Interviewer: The site on the ribosomal silencing factor RsfS from Candidatus Kinetoplastibacterium mixes aromatic and aliphatic side chains with acidic ones. How does a minibinder cover the oily parts without leaving buried charges unpartnered?

The target sequence is: MNDEITKLENCVISLLNDFKAKDIKIINTSKSTALFDKIIIATATSNTHARAIALNTSKLQKTFKYKKIKGHIEGIDNGEWIVIDLNYIIVHIMQTSIRNFYNLEDYWNNITL

The starting binder is: MSREEREKLAREYEEKILEPSGSLILYLLAELLGYLAAEASDEEAEEIFKEFEEILEKVKEGASKREIREEIFEALKKYQ

Computed backbone of the complex, before any changes:
Amino acid sequence: MNDEITKLENCVISLLNDFKAKDIKIINTSKSTALFDKIIIATATSNTHARAIALNTSKLQKTFKYKKIKGHIEGIDNGEWIVIDLNYIIVHIMQTSIRNFYNLEDYWNNITL
Amino acid sequence: MSREEREKLAREYEEKILEPSGSLILYLLAELLGYLAAEASDEEAEEIFKEFEEILEKVKEGASKREIREEIFEALKKYQ
């Protein structure tokens, strides 16, 4: 049993901290969906900050050999809400107002109930 | 409809939303709405699937991704 998902998760968290993303939340979704095992949500302070985080996070796909999904990043042009598909982990980089508006943590946490 | 039948139907709607839009954000929001339909009472599930039909119609009509995103979110708030 290899925990490549844990290694990827640790790399994402380290990168988010290095780029000073705020309010990092990790949600285990393996029992809620078959599409991915975890969601990581973090707050960026600007469009440029969000893009810098997202572009560097997306590079982690090249480090891991399990890659099945082609649509890798969405929302980079706008920068208010960027989604990075790392196969087993979906990363959401959101500015504060968008994150509060959608409140994805509440929905995903309630699914396990 | 059984819970399993609702899950299958919701997945069909989720795929129809993803295919023409190509939007991971819209697909993830639709997946949450599908989960609510699976957990709902029979009457509430029927209402949620009506929402899915309306959302899919707007996708087919070329509504902006922002408009569709907000529509799915309003449905999520209603049936939460």

Designer: It has an 80-residue helical scaffold to do it with, and meets the target mainly through its second and fourth helices. Every structure here, and every gain, loss or neutral effect, is a computational estimate rather than a measurement. Each candidate changes only the binder and is compared with the working design, the best so far.

Interviewer: Take tyrosine 27 to glutamate. This helix 2 residue rests against the target's Leu35.

Designer: The change is predicted to be deleterious, and no reliable binding arrangement emerges. A carboxylate is probably a poor substitute for an aromatic ring beside leucine. Tyr27 stays.

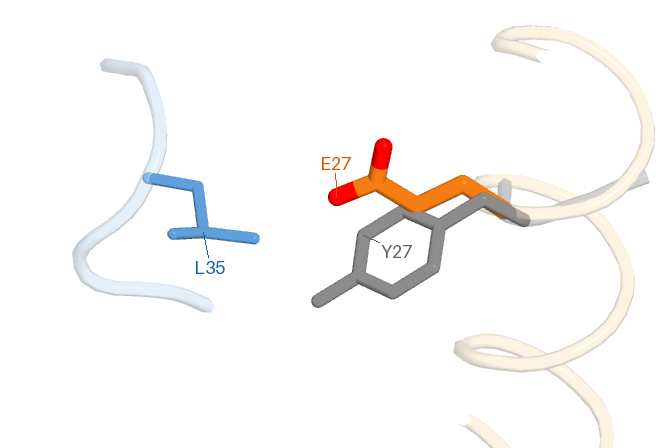
Tyrosine 27 to glutamate beside the target's Leu35, with the old side chain gray, the new one orange and target residues blue. Only one of the repeated predictions is pictured each time, with dashes for its possible hydrogen bonds; the text follows the consensus of the predictions, so the two can differ.

Interviewer: What about leucine 29 to threonine with arginine 69 to serine? Leu29, in helix 2, touches the target's Trp81. Arg69, in helix 4, lies against Trp81 and Tyr102 and hydrogen-bonds to the latter.

Designer: The pair ranks worse and is dropped, with its placement uncertain. Two small polar residues may leave those rings poorly covered, though I cannot separate their effects.

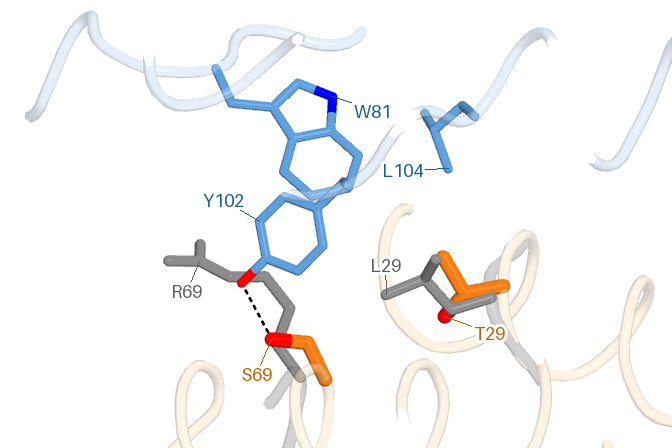
Arginine 69 to serine and leucine 29 to threonine, with the target's Trp81, Tyr102 and Leu104.

Interviewer: The binder's terminal Gln80 leans on the target's Tyr107 and hydrogen-bonds to it. How does glutamine 80 to valine fare?

Designer: It scores far below the working design and has no dependable docked structure. Valine presumably lacks the reach and the polar tip that this position uses.

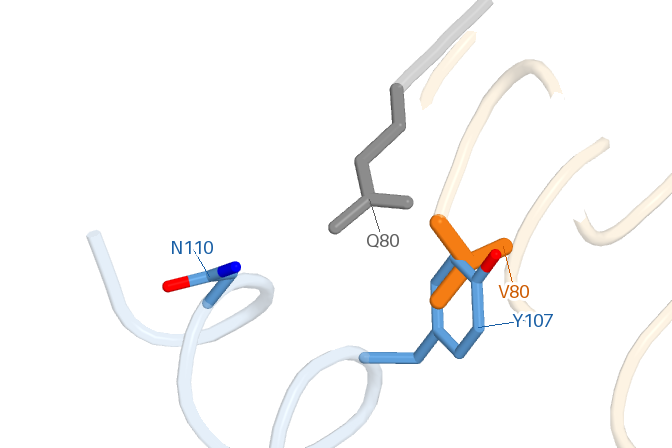
Glutamine 80 to valine, laid onto the earlier design's pose, with the target's Tyr107 and Asn110.

Interviewer: Consider isoleucine 25 to lysine, in helix 2. Ile25 contacts the target's Glu74, Trp81 and Val83, and its backbone hydrogen-bonds to Glu74.

Designer: This is predicted to stabilize the complex and becomes the working design. Lys25 keeps those contacts and adds a hydrogen bond to the Trp81 backbone. The binder shifts, so its Leu24 reaches the target's Ile69 while its Leu29 leaves Trp81. Lysine likely suits the spot because its hydrocarbon stem covers nonpolar surface while its amine finds a polar partner.

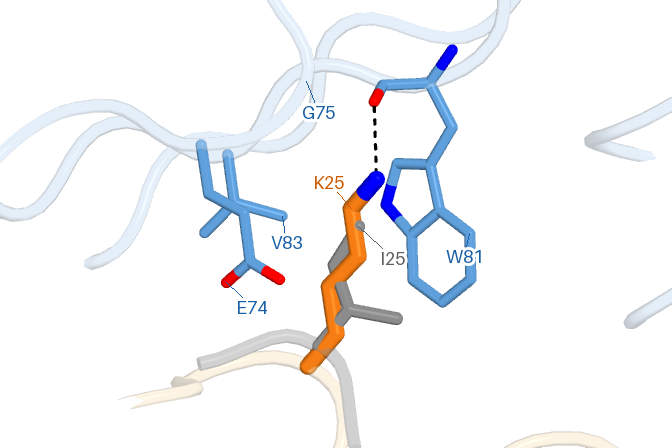
Isoleucine 25 to lysine among the target's Glu74, Gly75, Trp81 and Val83.

Interviewer: And phenylalanine 73 to histidine? That helix 4 ring sits against the target's Phe101 and Tyr102.

Designer: The predicted effect is neutral, so Phe73 remains. His73 touches both rings and hydrogen-bonds to Tyr102. The binder repositions, with its Leu29 gaining target contacts and its Leu24 and Leu32 losing some. Those exchanges may roughly cancel.

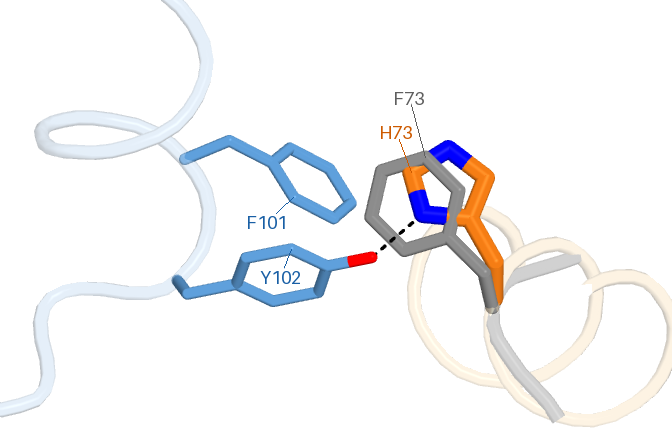
Phenylalanine 73 to histidine, with the old binder laid onto the new pose, beside the target's Phe101 and Tyr102.

Interviewer: Suppose we combine lysine 25 to leucine with phenylalanine 73 to isoleucine. Lys25 engages the target's Glu74, Trp81 and Val83, and Phe73 its Phe101 and Tyr102.

Designer: That candidate ranks far worse, and the prediction cannot settle on a bound position. Leucine has no amine for the Trp81 backbone, and isoleucine has no flat face for the rings. Either loss could be responsible.

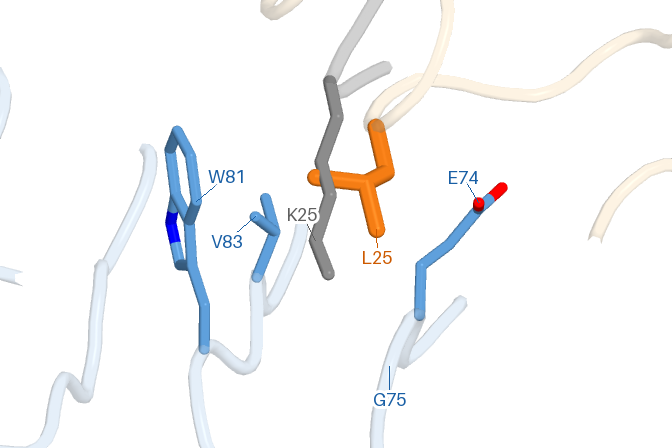
Lysine 25 to leucine, with the target's Glu74, Gly75, Trp81 and Val83.

Interviewer: How about leucine 29 to isoleucine plus tyrosine 35 to glycine, both in helix 2? Leu29 now just grazes the target's Leu104, while Tyr35 rests on its Ile111.

Designer: The pair scores about level with the working design and is not adopted. Ile29 reaches the target's Trp81, Gly35 hardly meets Ile111, and the binder's Leu24 picks up the target's Tyr66. The tyrosine ring may be dispensable, or the gains may mask its loss.

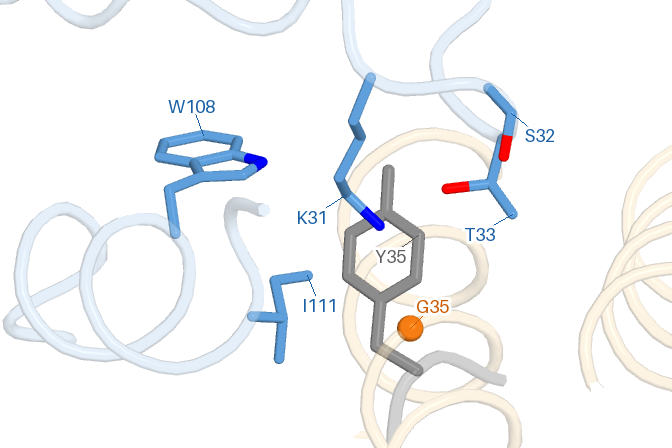
Tyrosine 35 to glycine, with the target's Lys31, Ser32, Thr33, Trp108 and Ile111.

Interviewer: Then glycine 22 to isoleucine with phenylalanine 73 to tyrosine? Gly22, in a loop, skims the target's Ile69 and Lys70, and Phe73 still meets Phe101 and Tyr102.

Designer: Together they are predicted to be strongly deleterious, leaving the binding mode unresolved. A branched residue could strain the loop, or the added hydroxyl could crowd the aromatic patch. Neither is tested alone.

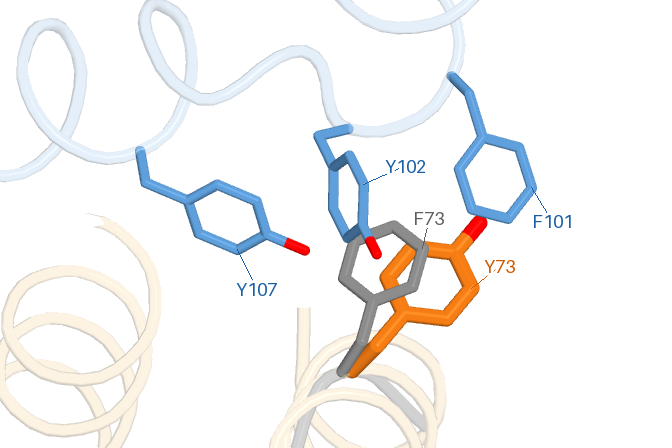
Phenylalanine 73 to tyrosine, laid onto the earlier design's pose, with the target's Phe101, Tyr102 and Tyr107.

Interviewer: Leu24, in helix 2, nestles among the target's Ile69, Val83, Asp85 and Ile90, its backbone bonded to Glu74. What happens with leucine 24 to isoleucine, together with phenylalanine 73 to arginine at the Phe101 and Tyr102 patch?

Designer: The combination is predicted to destabilize the complex greatly. In a shifted pose, Ile24 keeps the backbone bond but loses the target's Ile69 and Val83. Arg73 touches only Phe101, and the binder's Arg69 loses its hydrogen bond to Tyr102. Both patches seem to fit less well, despite some new contacts from the binder's Leu29.

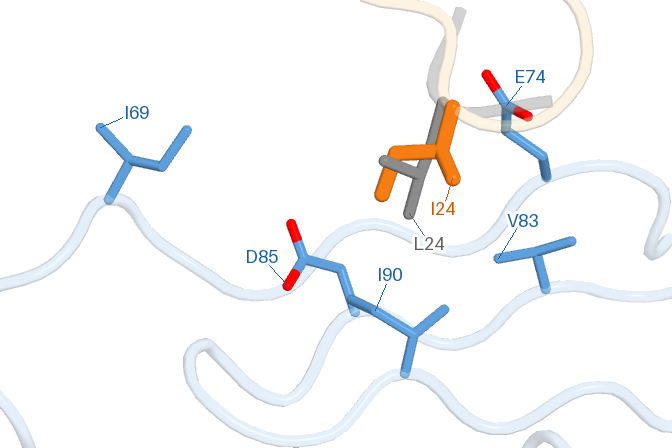
Leucine 24 to isoleucine among the target's Ile69, Glu74, Val83, Asp85 and Ile90.

Interviewer: What of leucine 28 to glutamate, where helix 2 meets the target's Phe36?

Designer: It ranks much worse, with no trustworthy model of the complex. The likely cost is stripping water from a charge in largely hydrophobic surroundings.

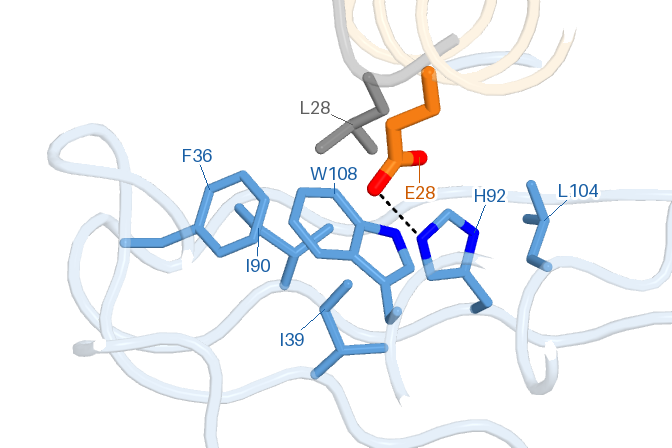
Leucine 28 to glutamate, with the target's Phe36, Ile39, Ile90, His92, Leu104 and Trp108.

Interviewer: Now leucine 29 to lysine and tyrosine 35 to glutamate. The old residues brush the target's Leu104 and lie on its Ile111, respectively.

Designer: This candidate scores well below the working design and cannot be placed with confidence. Since isoleucine and glycine are tolerated together here, I suspect charge near nonpolar surface, without knowing which position matters.

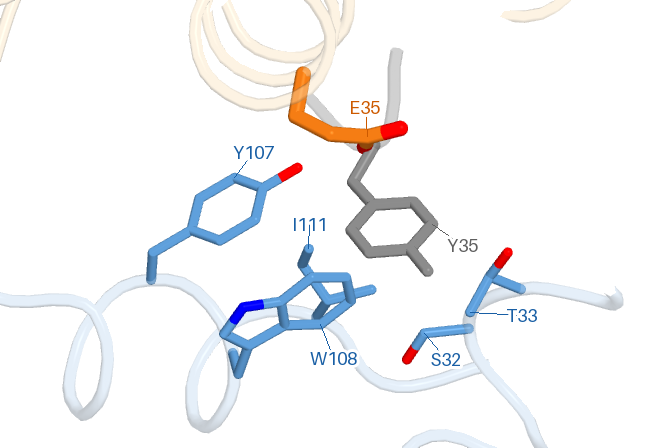
Tyrosine 35 to glutamate, with the target's Ser32, Thr33, Tyr107, Trp108 and Ile111.

Interviewer: And leucine 24 to valine alone? Leu24 still contacts the target's Ile69, Val83, Asp85 and Ile90, with the backbone bond to Glu74.

Designer: The change is predicted to be highly deleterious, and the docking becomes uncertain. Valine is shorter and, like isoleucine, branches next to the backbone. That suggests the pocket needs leucine's shape as well as its hydrophobicity.

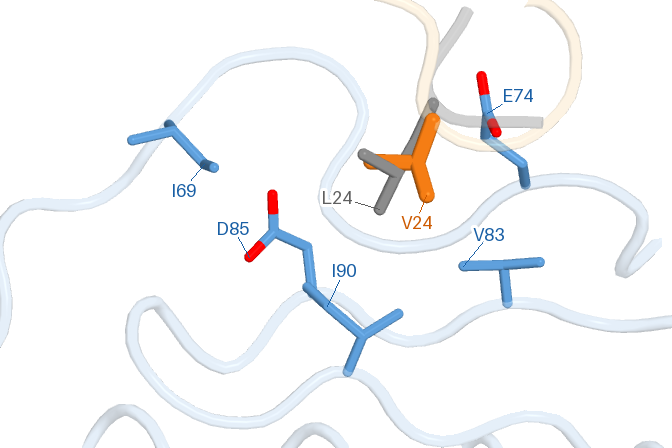
Leucine 24 to valine among the target's Ile69, Glu74, Val83, Asp85 and Ile90.

Interviewer: Take arginine 69 to isoleucine with glutamine 80 to arginine. Arg69 touches the target's Trp81 and hydrogen-bonds to Tyr102, while Gln80 contacts and hydrogen-bonds to Tyr107.

Designer: The pair is predicted to be beneficial, and both changes join the working design. The binder's Ile69 lies against Tyr102. Arg80 stays on Tyr107 and forms a salt bridge with the target's Asp106, and the binder's Lys65 forms another with Glu74. Better charge pairing and nonpolar cover for Tyr102 are plausible reasons, but the credit cannot be divided.

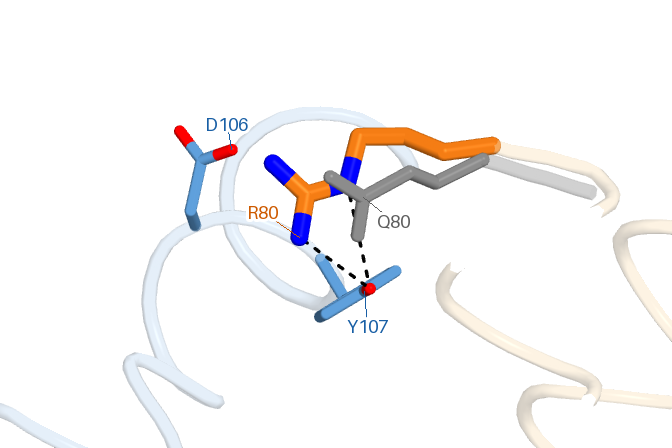
Glutamine 80 to arginine beside the target's Asp106 and Tyr107.

Interviewer: In helix 1, Arg11 makes only glancing contact with the target's Thr33. What does arginine 11 to glutamate do?

Designer: It ranks better and is carried forward, although Glu11 has no stable target contact. Elsewhere, the binder's Glu15 forms a salt bridge with the target's Lys68, Leu18 touches that lysine, and Gly22 makes a backbone hydrogen bond with the target's Lys70. The binder's Leu24 and Leu29 each lose a contact. The effect looks indirect, perhaps from a more negative helix facing lysines.

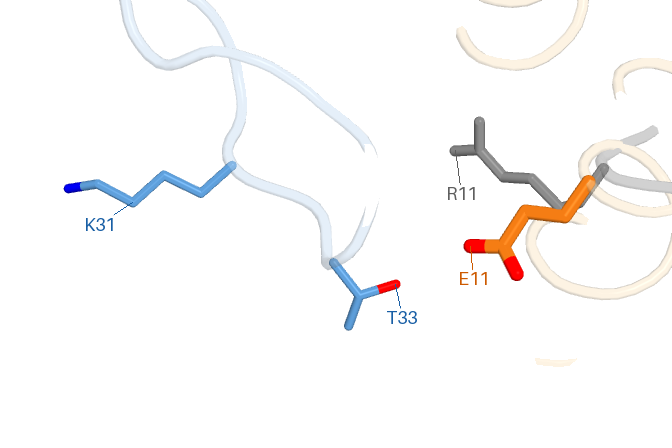
Arginine 11 to glutamate, with the target's Lys31 and Thr33.

Interviewer: What about proline 20 to glutamate with glutamate 31 to isoleucine? Pro20, in helix 1, scarcely reaches the target's Lys70, and Glu31, in helix 2, lies against its Leu35.

Designer: They are predicted to stabilize the complex, and the working design takes both. Glu20 has no lasting target partner, while Ile31 touches Leu35 and Trp108. The binder's Leu28 also reaches Trp108, its Leu24 regains Tyr66, and its Tyr35 hydrogen-bonds to the target's Ser32 backbone. The recent contacts with Lys68 and Lys70 disappear. A fuller hydrophobic cluster may explain the gain, though removing proline could contribute.

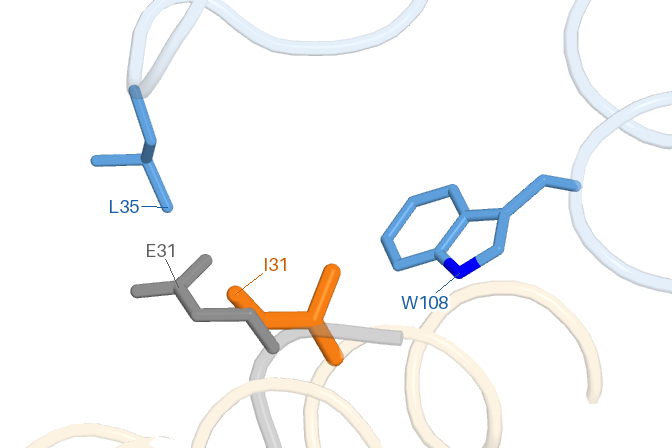
Glutamate 31 to isoleucine beside the target's Leu35 and Trp108.

Interviewer: Leu76, in helix 4, rests on the target's Tyr107. How does leucine 76 to valine compare?

Designer: It scores below the working design. Val76 still touches Tyr107, but the binder's Leu29 loses Trp81. The contacts explain little, though valine's smaller size and lower helix propensity may loosen the fit.

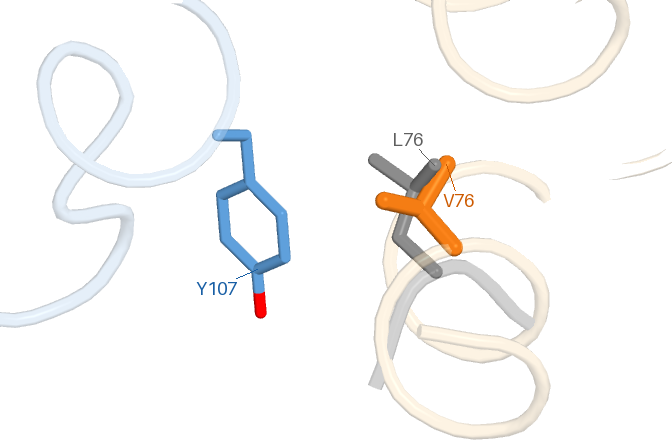
Leucine 76 to valine beside the target's Tyr107.

Interviewer: And serine 23 to aspartate? This loop serine hydrogen-bonds to the target's Glu74.

Designer: That is predicted to destabilize the complex severely. Asp23 puts a negative charge beside Glu74, and the backbone hydrogen bonds from the binder's Leu24 and Lys25 to that glutamate both vanish. Repulsion apparently disrupts the whole anchor at the start of helix 2.

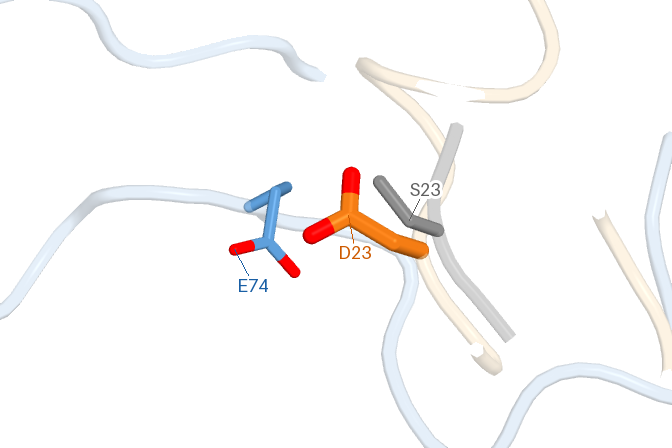
Serine 23 to aspartate beside the target's Glu74.

Interviewer: Consider lysine 25 to valine with tyrosine 35 to methionine. Lys25 contacts the target's Glu74, Trp81 and Val83 and bonds to the Trp81 backbone. Tyr35 touches Ile111 and bonds to the Ser32 backbone.

Designer: The candidate ranks worse and is set aside. Val25 keeps the other contacts, and Met35 spreads over the target's Ser32, Thr33, Trp108 and Ile111, but both side-chain hydrogen bonds are gone. The binder's Leu28 and Ile31 also lose Trp108. Any of these losses might outweigh methionine's wider reach.

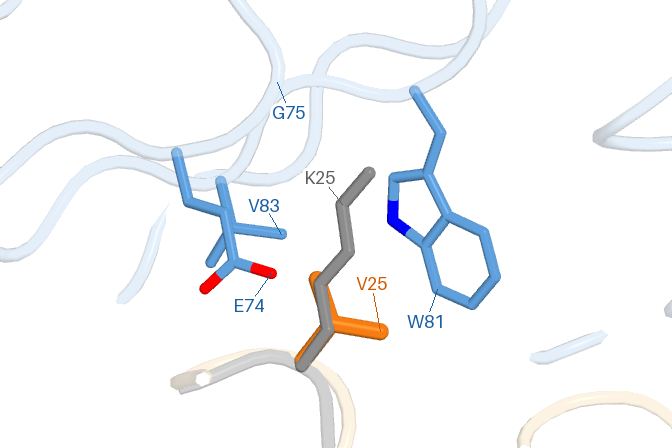
Lysine 25 to valine among the target's Glu74, Gly75, Trp81 and Val83.

Interviewer: Which design comes out best overall?

Designer: The one carrying Glu11, Glu20, Lys25, Ile31, Ile69 and Arg80. It ranks far better than the start and its predicted interface is confident, though whether it really binds is unknown.

Its sequence is: MSREEREKLAEEYEEKILEESGSLKLYLLAILLGYLAAEASDEEAEEIFKEFEEILEKVKEGASKREIIEEIFEALKKYR

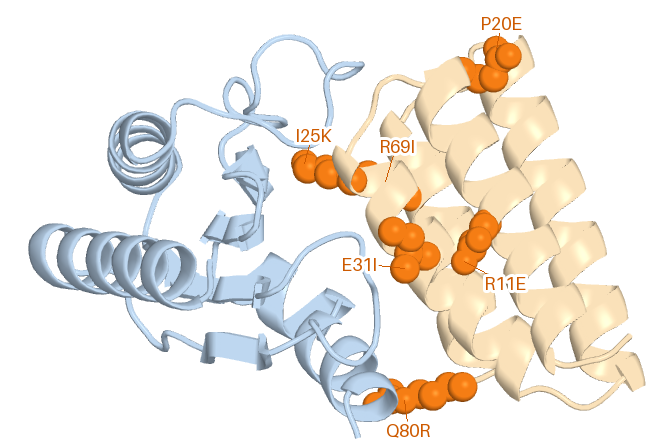
The whole final complex, with the target pale blue, the binder pale orange and side chains that differ from the start as orange spheres.

Interviewer: So what does this target want from a binder?

Designer: The predictions favor a hydrophobic center with matched polar groups around it. On the binder's helix 2, that means leucine at 24, lysine at 25 to reach the target's Trp81 backbone, and Tyr27, Leu28, Ile31 and Leu32 covering the target's Leu35, Phe36, Tyr107 and Trp108. On helix 4, Ile69, Phe73 and Leu76 cover the target's aromatic rings, with histidine tolerated at 73.

The target's Glu74 is best met by the binder's Ser23, the backbone at 24 and 25, and Lys65, while its Asp106 pairs with Arg80. Glutamate is favored over arginine at binder position 11, probably indirectly. Support for Glu20, Ile31, Ile69 and Arg80 comes only from paired changes. The predictions argue against acidic side chains at binder positions 23, 27 and 28, and against valine at 24, 76 and 80, where a longer side chain appears to fit better.